Editing a nanobody against a CHRD domain-containing protein

Target, a CHRD domain-containing protein from Betaproteobacteria: MKTTAVLSAALLALAGCATVQDKMPDWMPGSGAIKVSLTGAEEVPPVNTQASGSGSFRVGSDGTISGSVTTKGVQGTMAHIHQGAKGANGPVIVPLAQSGDTYSVPAGRKLTEAQMQALKAGNLYVNVHSDRYKGGEVRAQLTP

Starting nanobody, numbered sequentially rather than by an antibody scheme: EVQLVESGGGLVQAGGSLRLSCVASGIISSDALLAWYRQPPGNERDWVATILGGFTEYADSVKGRFTVSRDNAKNTLYLQMNSLEPEDTATYYCWDQDNEIWGQGTLVTVSS

Modelled complex:
């Protein structure tokens, strides 16, 4: 005899008042702009280049990400945000849209909750790839 | 609702090859970010390979030996694994970032 017991005892407090749920306040860590300075020395393995980049990103409490980087001295082919610790390489998680030397997060992009935890741990990075350095020419970790 | 099902795992001798498949049961965008991960016994899930449109990228440990590809008409992601080593022993999972779903995994065991 097979007995399927579905026990869905959810103790719901049916109090009449709704609780107020607010977005992350501006004073909380991770609510402001994340500034980046991209260099070849931050690549893995390090890249000997005079190229550089700079920019900023914002990540909202719901995972929405925006921002851009601009490079100098890179003949860039593509750019991405990756998940990886400093000194390590990891997968692409956000492609960046290129316009000249500027690489921007496309509208509507969101990080997953796991990727937001990686961001808080300093385990996301941005880099710009080139034909000479297909794995990336300049890189920076995103440090909130 | 999208579900991912991996297949093609098994026991193989070192130096051998396997081809893993990941079939999606729902619609996956042709430009979706899809990836293979693997979890060695007793270890965390490690990234293996990513495909995003025409862009492919590999973990250093598998470059030159593994190839990721997809067939959009069949809603299928592939991982061709050549020159397998015992260190490639793991459960292999496919990942769809846009839908935030994992497959159930397929076990690959590489014997020396």
């Amino acid at each position: 005899m097979k007995t399927t017991a579905v026990l869905s005892a959810a103790l719901l407090a049916l109090a009449g008042c709704a609780t107020v749920q607010d977005k992350m306040p501006d004073w909380m860590p991770g609510s402001g702009a994340i500034k980046v300075s991209l260099t070849g020395a931050e690549e893995v393995p390090p890249v000997n280049t005079q190229a550089s980049g700079s920019g900023s990103f914002r990540v909202g409490s719901d995972g929405t990400i925006s921002g851009s980087v601009t490079t100098k001295g890179v003949q860039g082919t593509m750019a991405h945000i990756h998940q990886g610790a400093k000194g390590a390489n990891g997968p692409v998680i956000v492609p960046l849209a290129q316009s000249g030397d500027t690489y921007s997060v496309p509208a509507g992009r969101k990080l997953t909750e796991a990727q937001m935890q990686a961001l808080k741990a300093g385990n996301l990075y941005v880099n710009v790839h080139s034909d000479r350095y297909k794995g990336g020419e300049v890189r920076a970790q995103l440090t909130p | 609702e999208v579900q991912l099902v991996e297949s093609g795992g098994g026991l193989v001798q070192a130096g051998g090859s396997l081809r893993l498949s990941c079939v999606a049961s729902g619609i996956i965008s042709s430009d979706a970010l899809l990836a293979w991960y693997r979890q060695p016994p007793g270890n965390e899930r490690d990234w293996v390979a990513t495909i995003l449109g025409g862009f492919t990228e590999y973990a250093d440990s598998v470059k030159g030996r593994f190839t990721v590809s997809r067939d959009n008409a069949k809603n299928t992601l592939y991982l061709q694994m050549n020159s397998l080593e015992p260190e490639d022993t793991a459960t292999y999972y496919c990942w769809d970032q846009d839908n935030e779903i994992w497959g159930q995994g397929t076990l690959v065991t590489v014997s020396s």

Every structure and outcome here is a computer prediction, not a measurement.

1. Q: L33F and F55G edit the starting binder, our first working design. Its Leu33, in CDR1, rests on target Val92 and Ile93, and its Phe55, in CDR2, on target Met78, His80 and Val92. Where does this design land relative to the working design?

A: Far below it, with no reliable binding pose predicted. The added ring at 33 may crowd the interface, or glycine at 55 may leave a gap. The pair cannot tell us which.

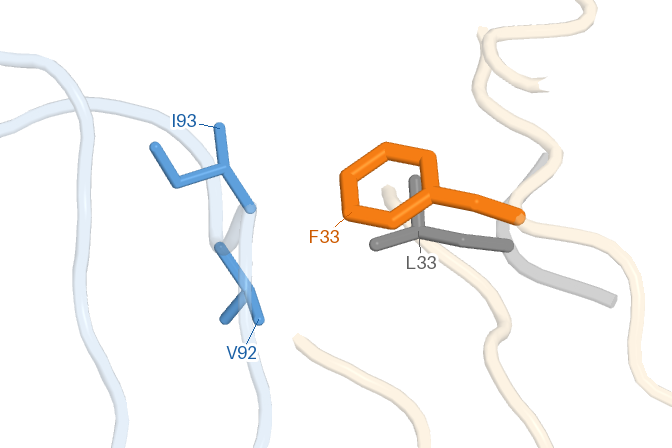
L33F beside target Val92 and Ile93, with the old side chain gray, the new one orange and target residues blue. The close-ups each come from a single predicted structure, whose polar contacts are dashed; a bond that most other predictions lack is treated as absent in the text.

2. Q: F55R replaces the ring against target Met78, His80 and Val92, while E100K reverses the charge of a CDR3 residue touching target Thr112. Would this design be expected to lose grip?

A: Yes, badly, and the model cannot place it with confidence. Arginine may suit the largely uncharged patch poorly, though the lysine could also be responsible.

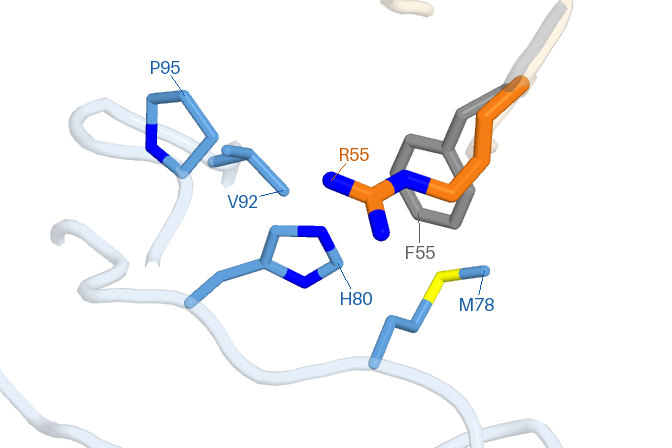
F55R overlaid near target Met78, His80, Val92 and Pro95.

3. Q: L33I reshapes the side chain on target Val92 and Ile93, and E100Q removes the charge next to target Thr112. Quick check: predicted gain, loss or wash?

A: Gain, and both edits enter the working design. Binder Ile33 sits against target Ile93, and binder Gln100 still meets Thr112. Both edits are conservative, and the contacts do not reveal which helps or why.

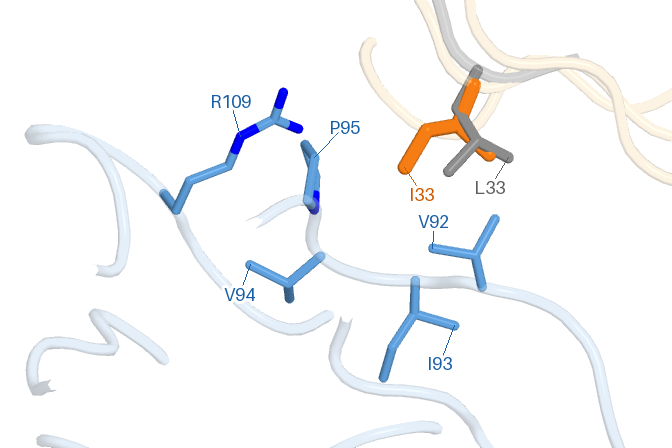
L33I among target Val92, Ile93, Val94 and Pro95.

4. Q: T50S and L52K both fall in CDR2, where binder Thr50 grazes target Pro91 and Val92, and binder Leu52 leans on target Pro95. How would they change modelled engagement with the target?

A: They weaken it greatly, leaving no dependable pose. Putting a charge against a nonpolar proline ring is a plausible cause, but losing threonine's methyl group may also matter.

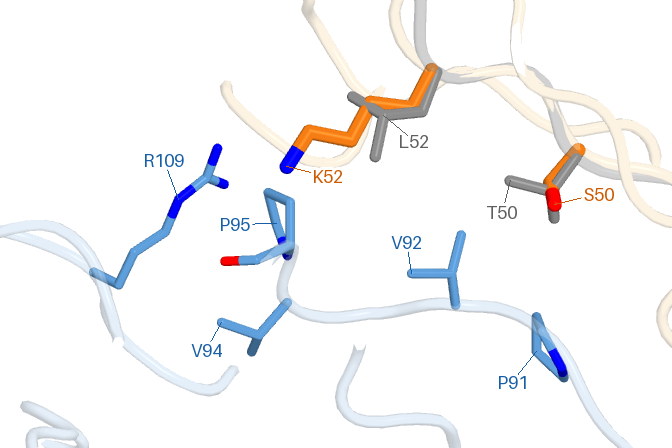
T50S and L52K overlaid near target Pro91, Val92 and Pro95.

5. Q: I33D puts an acid where the binder meets target Ile93. F55P replaces a ring that now touches target Met78, His80, Val92 and His129. Where does this design land against the working design?

A: Far below, with no convincing complex predicted. Aspartate is costly to bury against hydrocarbon, and proline could distort CDR2 as well as giving up the ring's contacts.

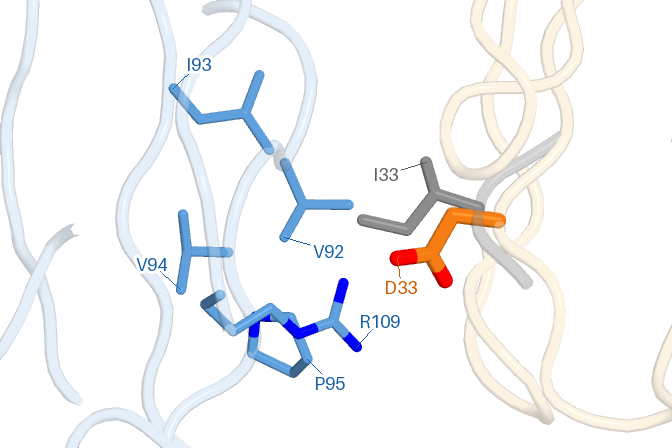
I33D overlaid near target Val92, Ile93 and Pro95.

6. Q: F55V shrinks the side chain on target Met78, His80, Val92 and His129. E57L replaces a CDR2 glutamate that hydrogen bonds to target His82 and the Val92 backbone. Would the predicted grip loosen?

A: No, it stays about the same, and the working design is unchanged. The binder shifts so that its Val55 meets target Lys134, while its Leu57 only brushes His82 and Gly90. Binder Ile33 moves from target Ile93 to Pro95, binder Leu52 moves from Pro95 to Met78 and His80, and binder Gln97 loses a hydrogen bond to target Gln115. The new packing seems to offset what is lost.

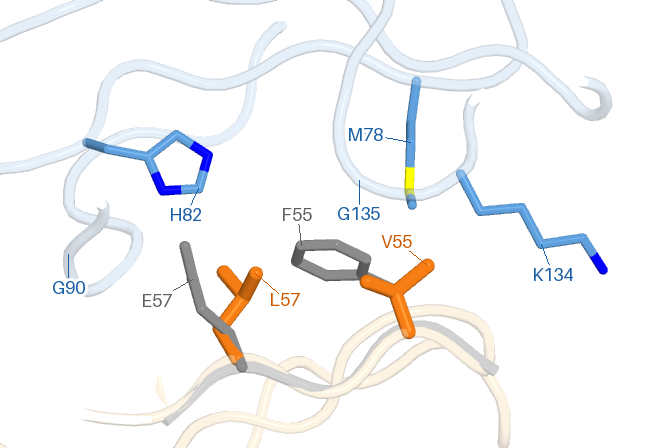
F55V and E57L in an overlay with target Met78, His82, Gly90 and Lys134.

7. Q: Q97K changes a CDR3 glutamine that hydrogen bonds to the backbone of target Ile93 and to target Gln115. Is that a predicted gain, loss or wash?

A: A large loss, with no trustworthy pose. Lysine cannot reproduce the amide's pairing of donor and acceptor, and it probably brings an unpartnered charge to a nonpolar stretch of the target.

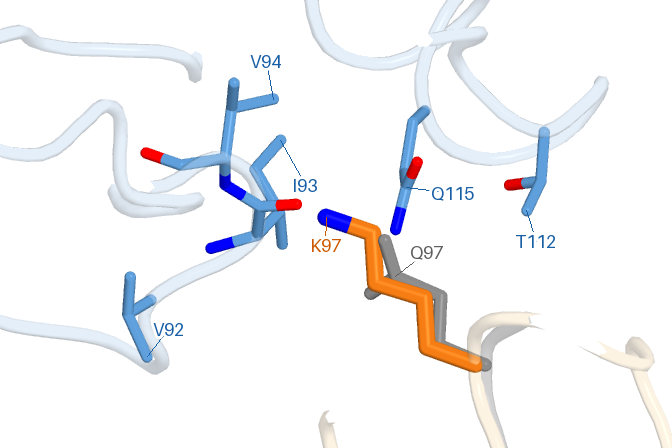
Q97K overlaid near target Val92, Ile93 and Gln115.

8. Q: Q97L puts a hydrocarbon side chain in place of that same glutamine, with its bonds to target Ile93 and Gln115. How would modelled engagement change?

A: It strengthens, and Q97L joins the working design. The binder settles into a different position, with its Leu97 on target Val92 and Pro95. Binder Leu52 trades target Pro95 for Met78, binder Phe55 leaves Met78 for Lys134 and Gly135, and binder Ile33 lets go of Ile93. Nonpolar packing in this arrangement apparently outweighs the lost hydrogen bonds.

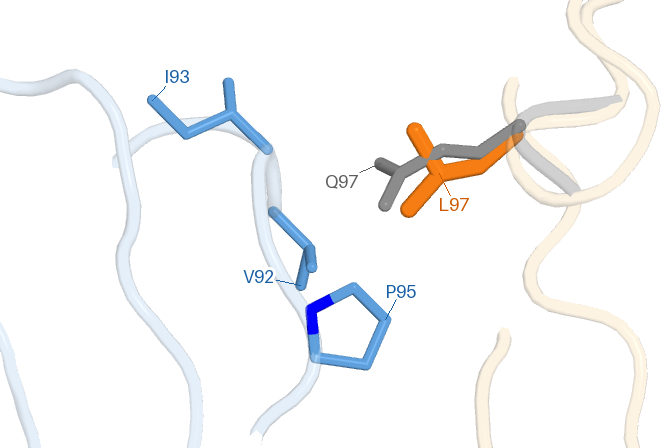
Q97L in an overlay with target Val92, Ile93 and Pro95.

9. Q: L97F enlarges the side chain resting on target Val92 and Pro95. Where is this design predicted to land relative to the working design?

A: Far below it. Binder Phe97 touches both residues and adds target Ile93, but binder Ile33 loses contact with Val92. The rigid ring may be too bulky to share this surface with its neighbor, so reaching more of the target need not mean a better fit.

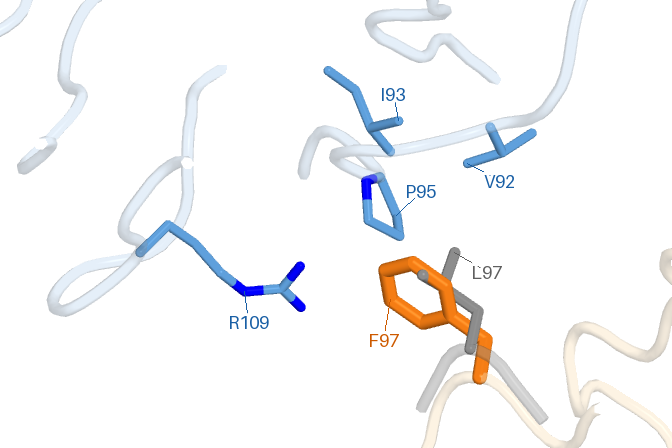
L97F beside target Val92, Ile93 and Pro95.

10. Q: E57D shortens binder Glu57, which now only skims target His82, Asn89, Gly90 and Tyr125. Would the binder be expected to lose grip?

A: Yes, its grip loosens. Binder Asp57 retains only a faint touch on target Asn89. The charge is unchanged, so reach may matter here, although such light contacts explain the drop only partly.

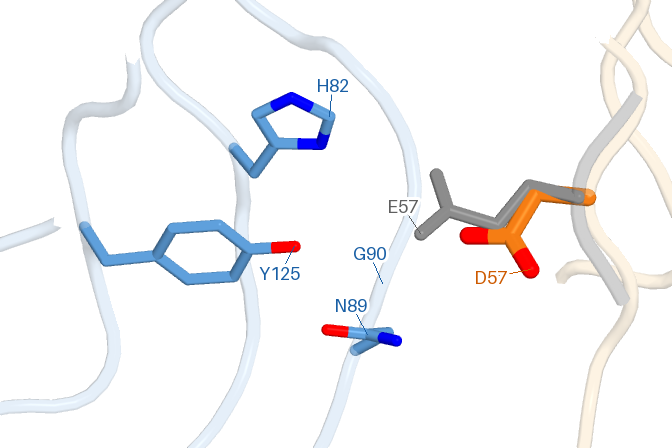
E57D near target His82, Asn89, Gly90 and Tyr125.

11. Q: L52Y puts an aromatic ring where the binder meets target Met78, and L97G removes the side chain on target Val92 and Pro95. Do the predictions call it a gain, a loss or a wash?

A: A heavy loss, and the binder's placement becomes uncertain. Glycine cannot supply leucine's packing, and tyrosine may be too large at 52. Either could account for the result.

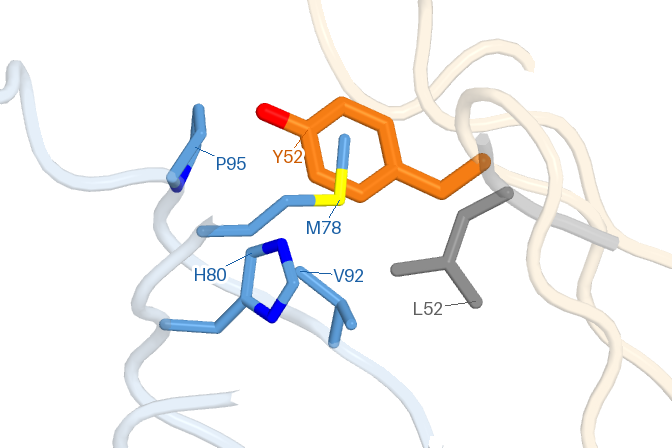
L52Y near target Met78, His80, Val92 and Pro95.

12. Q: F55M swaps the ring on target Lys134 and Gly135 for a flexible chain. E57K reverses the charge lying lightly against target His82, Asn89, Gly90 and Tyr125. What happens to predicted engagement?

A: It weakens sharply, and no credible pose emerges. Methionine lacks the ring's flat face, and a positive charge may be unwelcome near the target's histidines, but neither edit is tested alone.

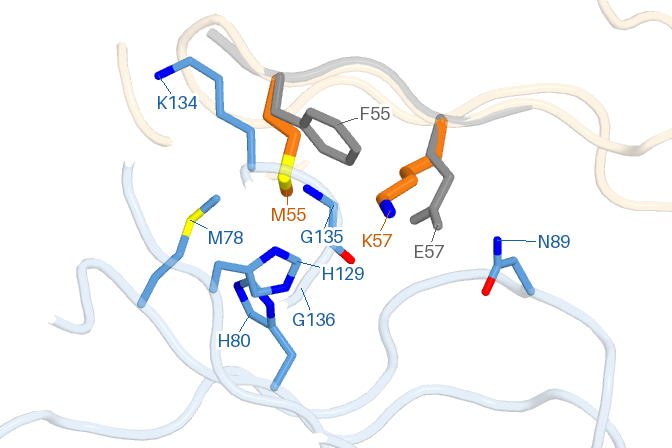
F55M and E57K overlaid near target Met78, Asn89, Lys134 and Gly135.

13. Q: F55Y adds a hydroxyl to the ring on target Lys134 and Gly135, and L97Q returns glutamine to the spot on target Val92 and Pro95. Where does the model place this design against the working design?

A: Below it. The binder slips back toward its earlier pose, with its Tyr55 on target Met78, His80, Val92 and His129, and its Gln97 bonded again to Ile93 and Gln115. Binder Ile33 regains target Ile93, Leu52 returns from Met78 to Pro95, and Glu57 bonds to His82. Since this largely reverses design 8, losing Leu97 is the likely cause, and tyrosine's own effect remains unclear.

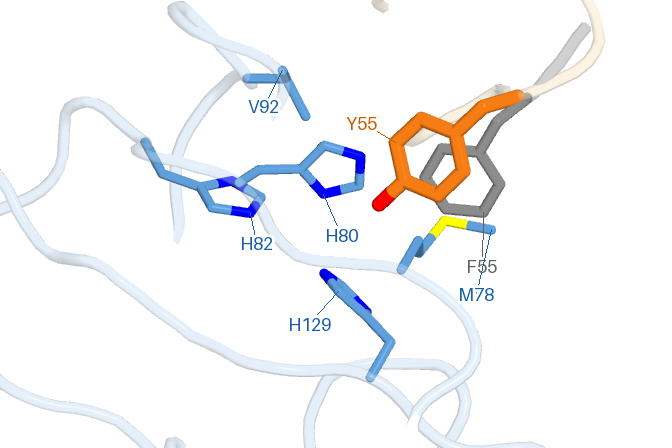
F55Y in an overlay with target Met78, His80, Val92 and His129.

14. Q: F55L replaces the ring on target Lys134 and Gly135 with a branched chain, and L97T puts a smaller, more polar residue on target Val92 and Pro95. Would the modelled grip loosen?

A: Yes, by a lot. Binder Leu55 keeps both contacts and adds target Met78, while binder Thr97 touches Val92 but not Pro95. The uncovered proline is a reasonable suspect, though the missing ring may contribute.

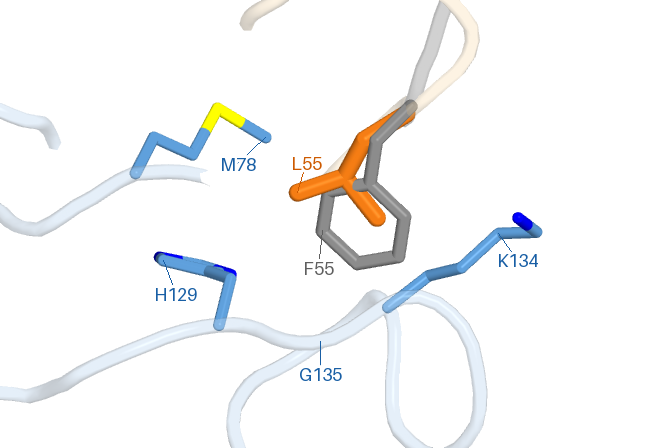
F55L among target Met78, His129, Lys134 and Gly135.

15. Q: L52I moves the branch point of the binder side chain that lies against target Met78. Quick check: predicted gain, loss or wash?

A: Gain, so L52I goes into the working design. Binder Ile52 stays on target Met78, and binder Phe55 now reaches Met78 and His129 too. Branching nearer the backbone probably helps the neighboring ring seat more fully.

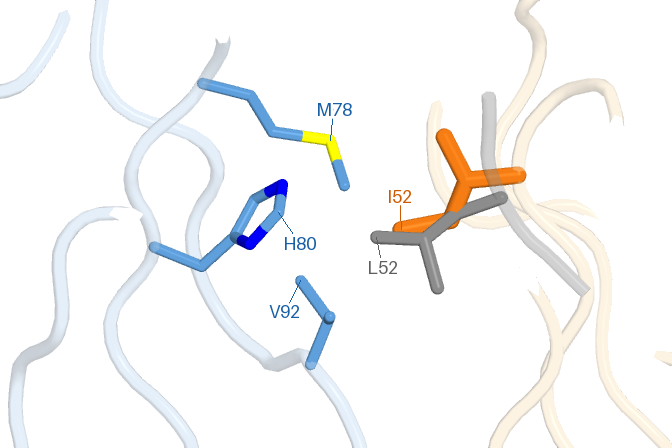
L52I near target Met78, His80 and Val92.

16. Q: I33V trims one carbon from the binder side chain touching target Val92 and Pro95. How is engagement expected to change?

A: It weakens, so Ile33 stays. Binder Val33 keeps target Val92 but falls short of Pro95, suggesting that isoleucine's extra length is needed to span both.

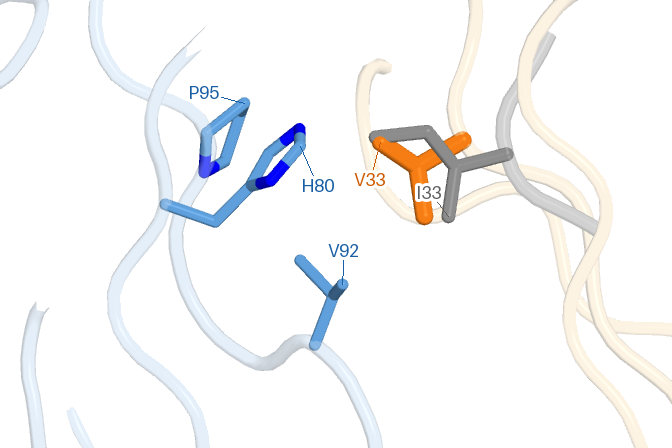
I33V near target His80, Val92 and Pro95.

The best design overall is design 15, which carries L33I, L52I, Q97L and E100Q. It is predicted to bind far better than the starting nanobody, with a confidently modelled interface.

Final sequence: EVQLVESGGGLVQAGGSLRLSCVASGIISSDAILAWYRQPPGNERDWVATIIGGFTEYADSVKGRFTVSRDNAKNTLYLQMNSLEPEDTATYYCWDLDNQIWGQGTLVTVSS

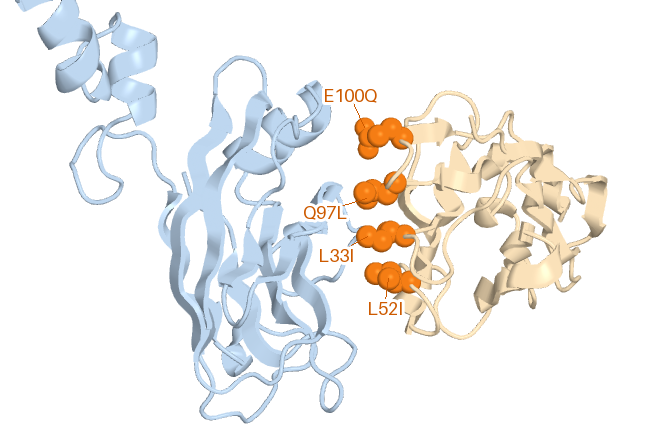
The final complex, with the target pale blue, the binder pale orange and side chains that differ from the start as orange spheres.

For this target, the predictions favor closely fitted nonpolar packing along the stretch from Gly90 to Pro95. Binder Leu97 covers target Val92, Ile93 and Pro95, and binder Ile33 shares Val92 and Pro95. Both positions prefer a medium-sized aliphatic side chain: valine appears too short at 33, and phenylalanine too large at 97. In the binder's framework, the unedited aromatics Tyr37 and Trp47 rest on target Pro91, with Trp47 also on Gly90.

At the neighboring patch, the predictions favor isoleucine at binder position 52 against target Met78, beside phenylalanine at 55 against target Met78, His129, Lys134 and Gly135. The case for that ring is less firm, because it is only ever edited in pairs and one valine design holds level. Glutamate is preferred to aspartate at binder position 57, while Gln100 is carried along without separate evidence of benefit.

The predictions argue against charge at the packing positions 33, 52, 55 and 97, and against glycine or proline in place of a packing side chain. Only Q97K isolates such an effect, so the rest of that caution comes from paired edits.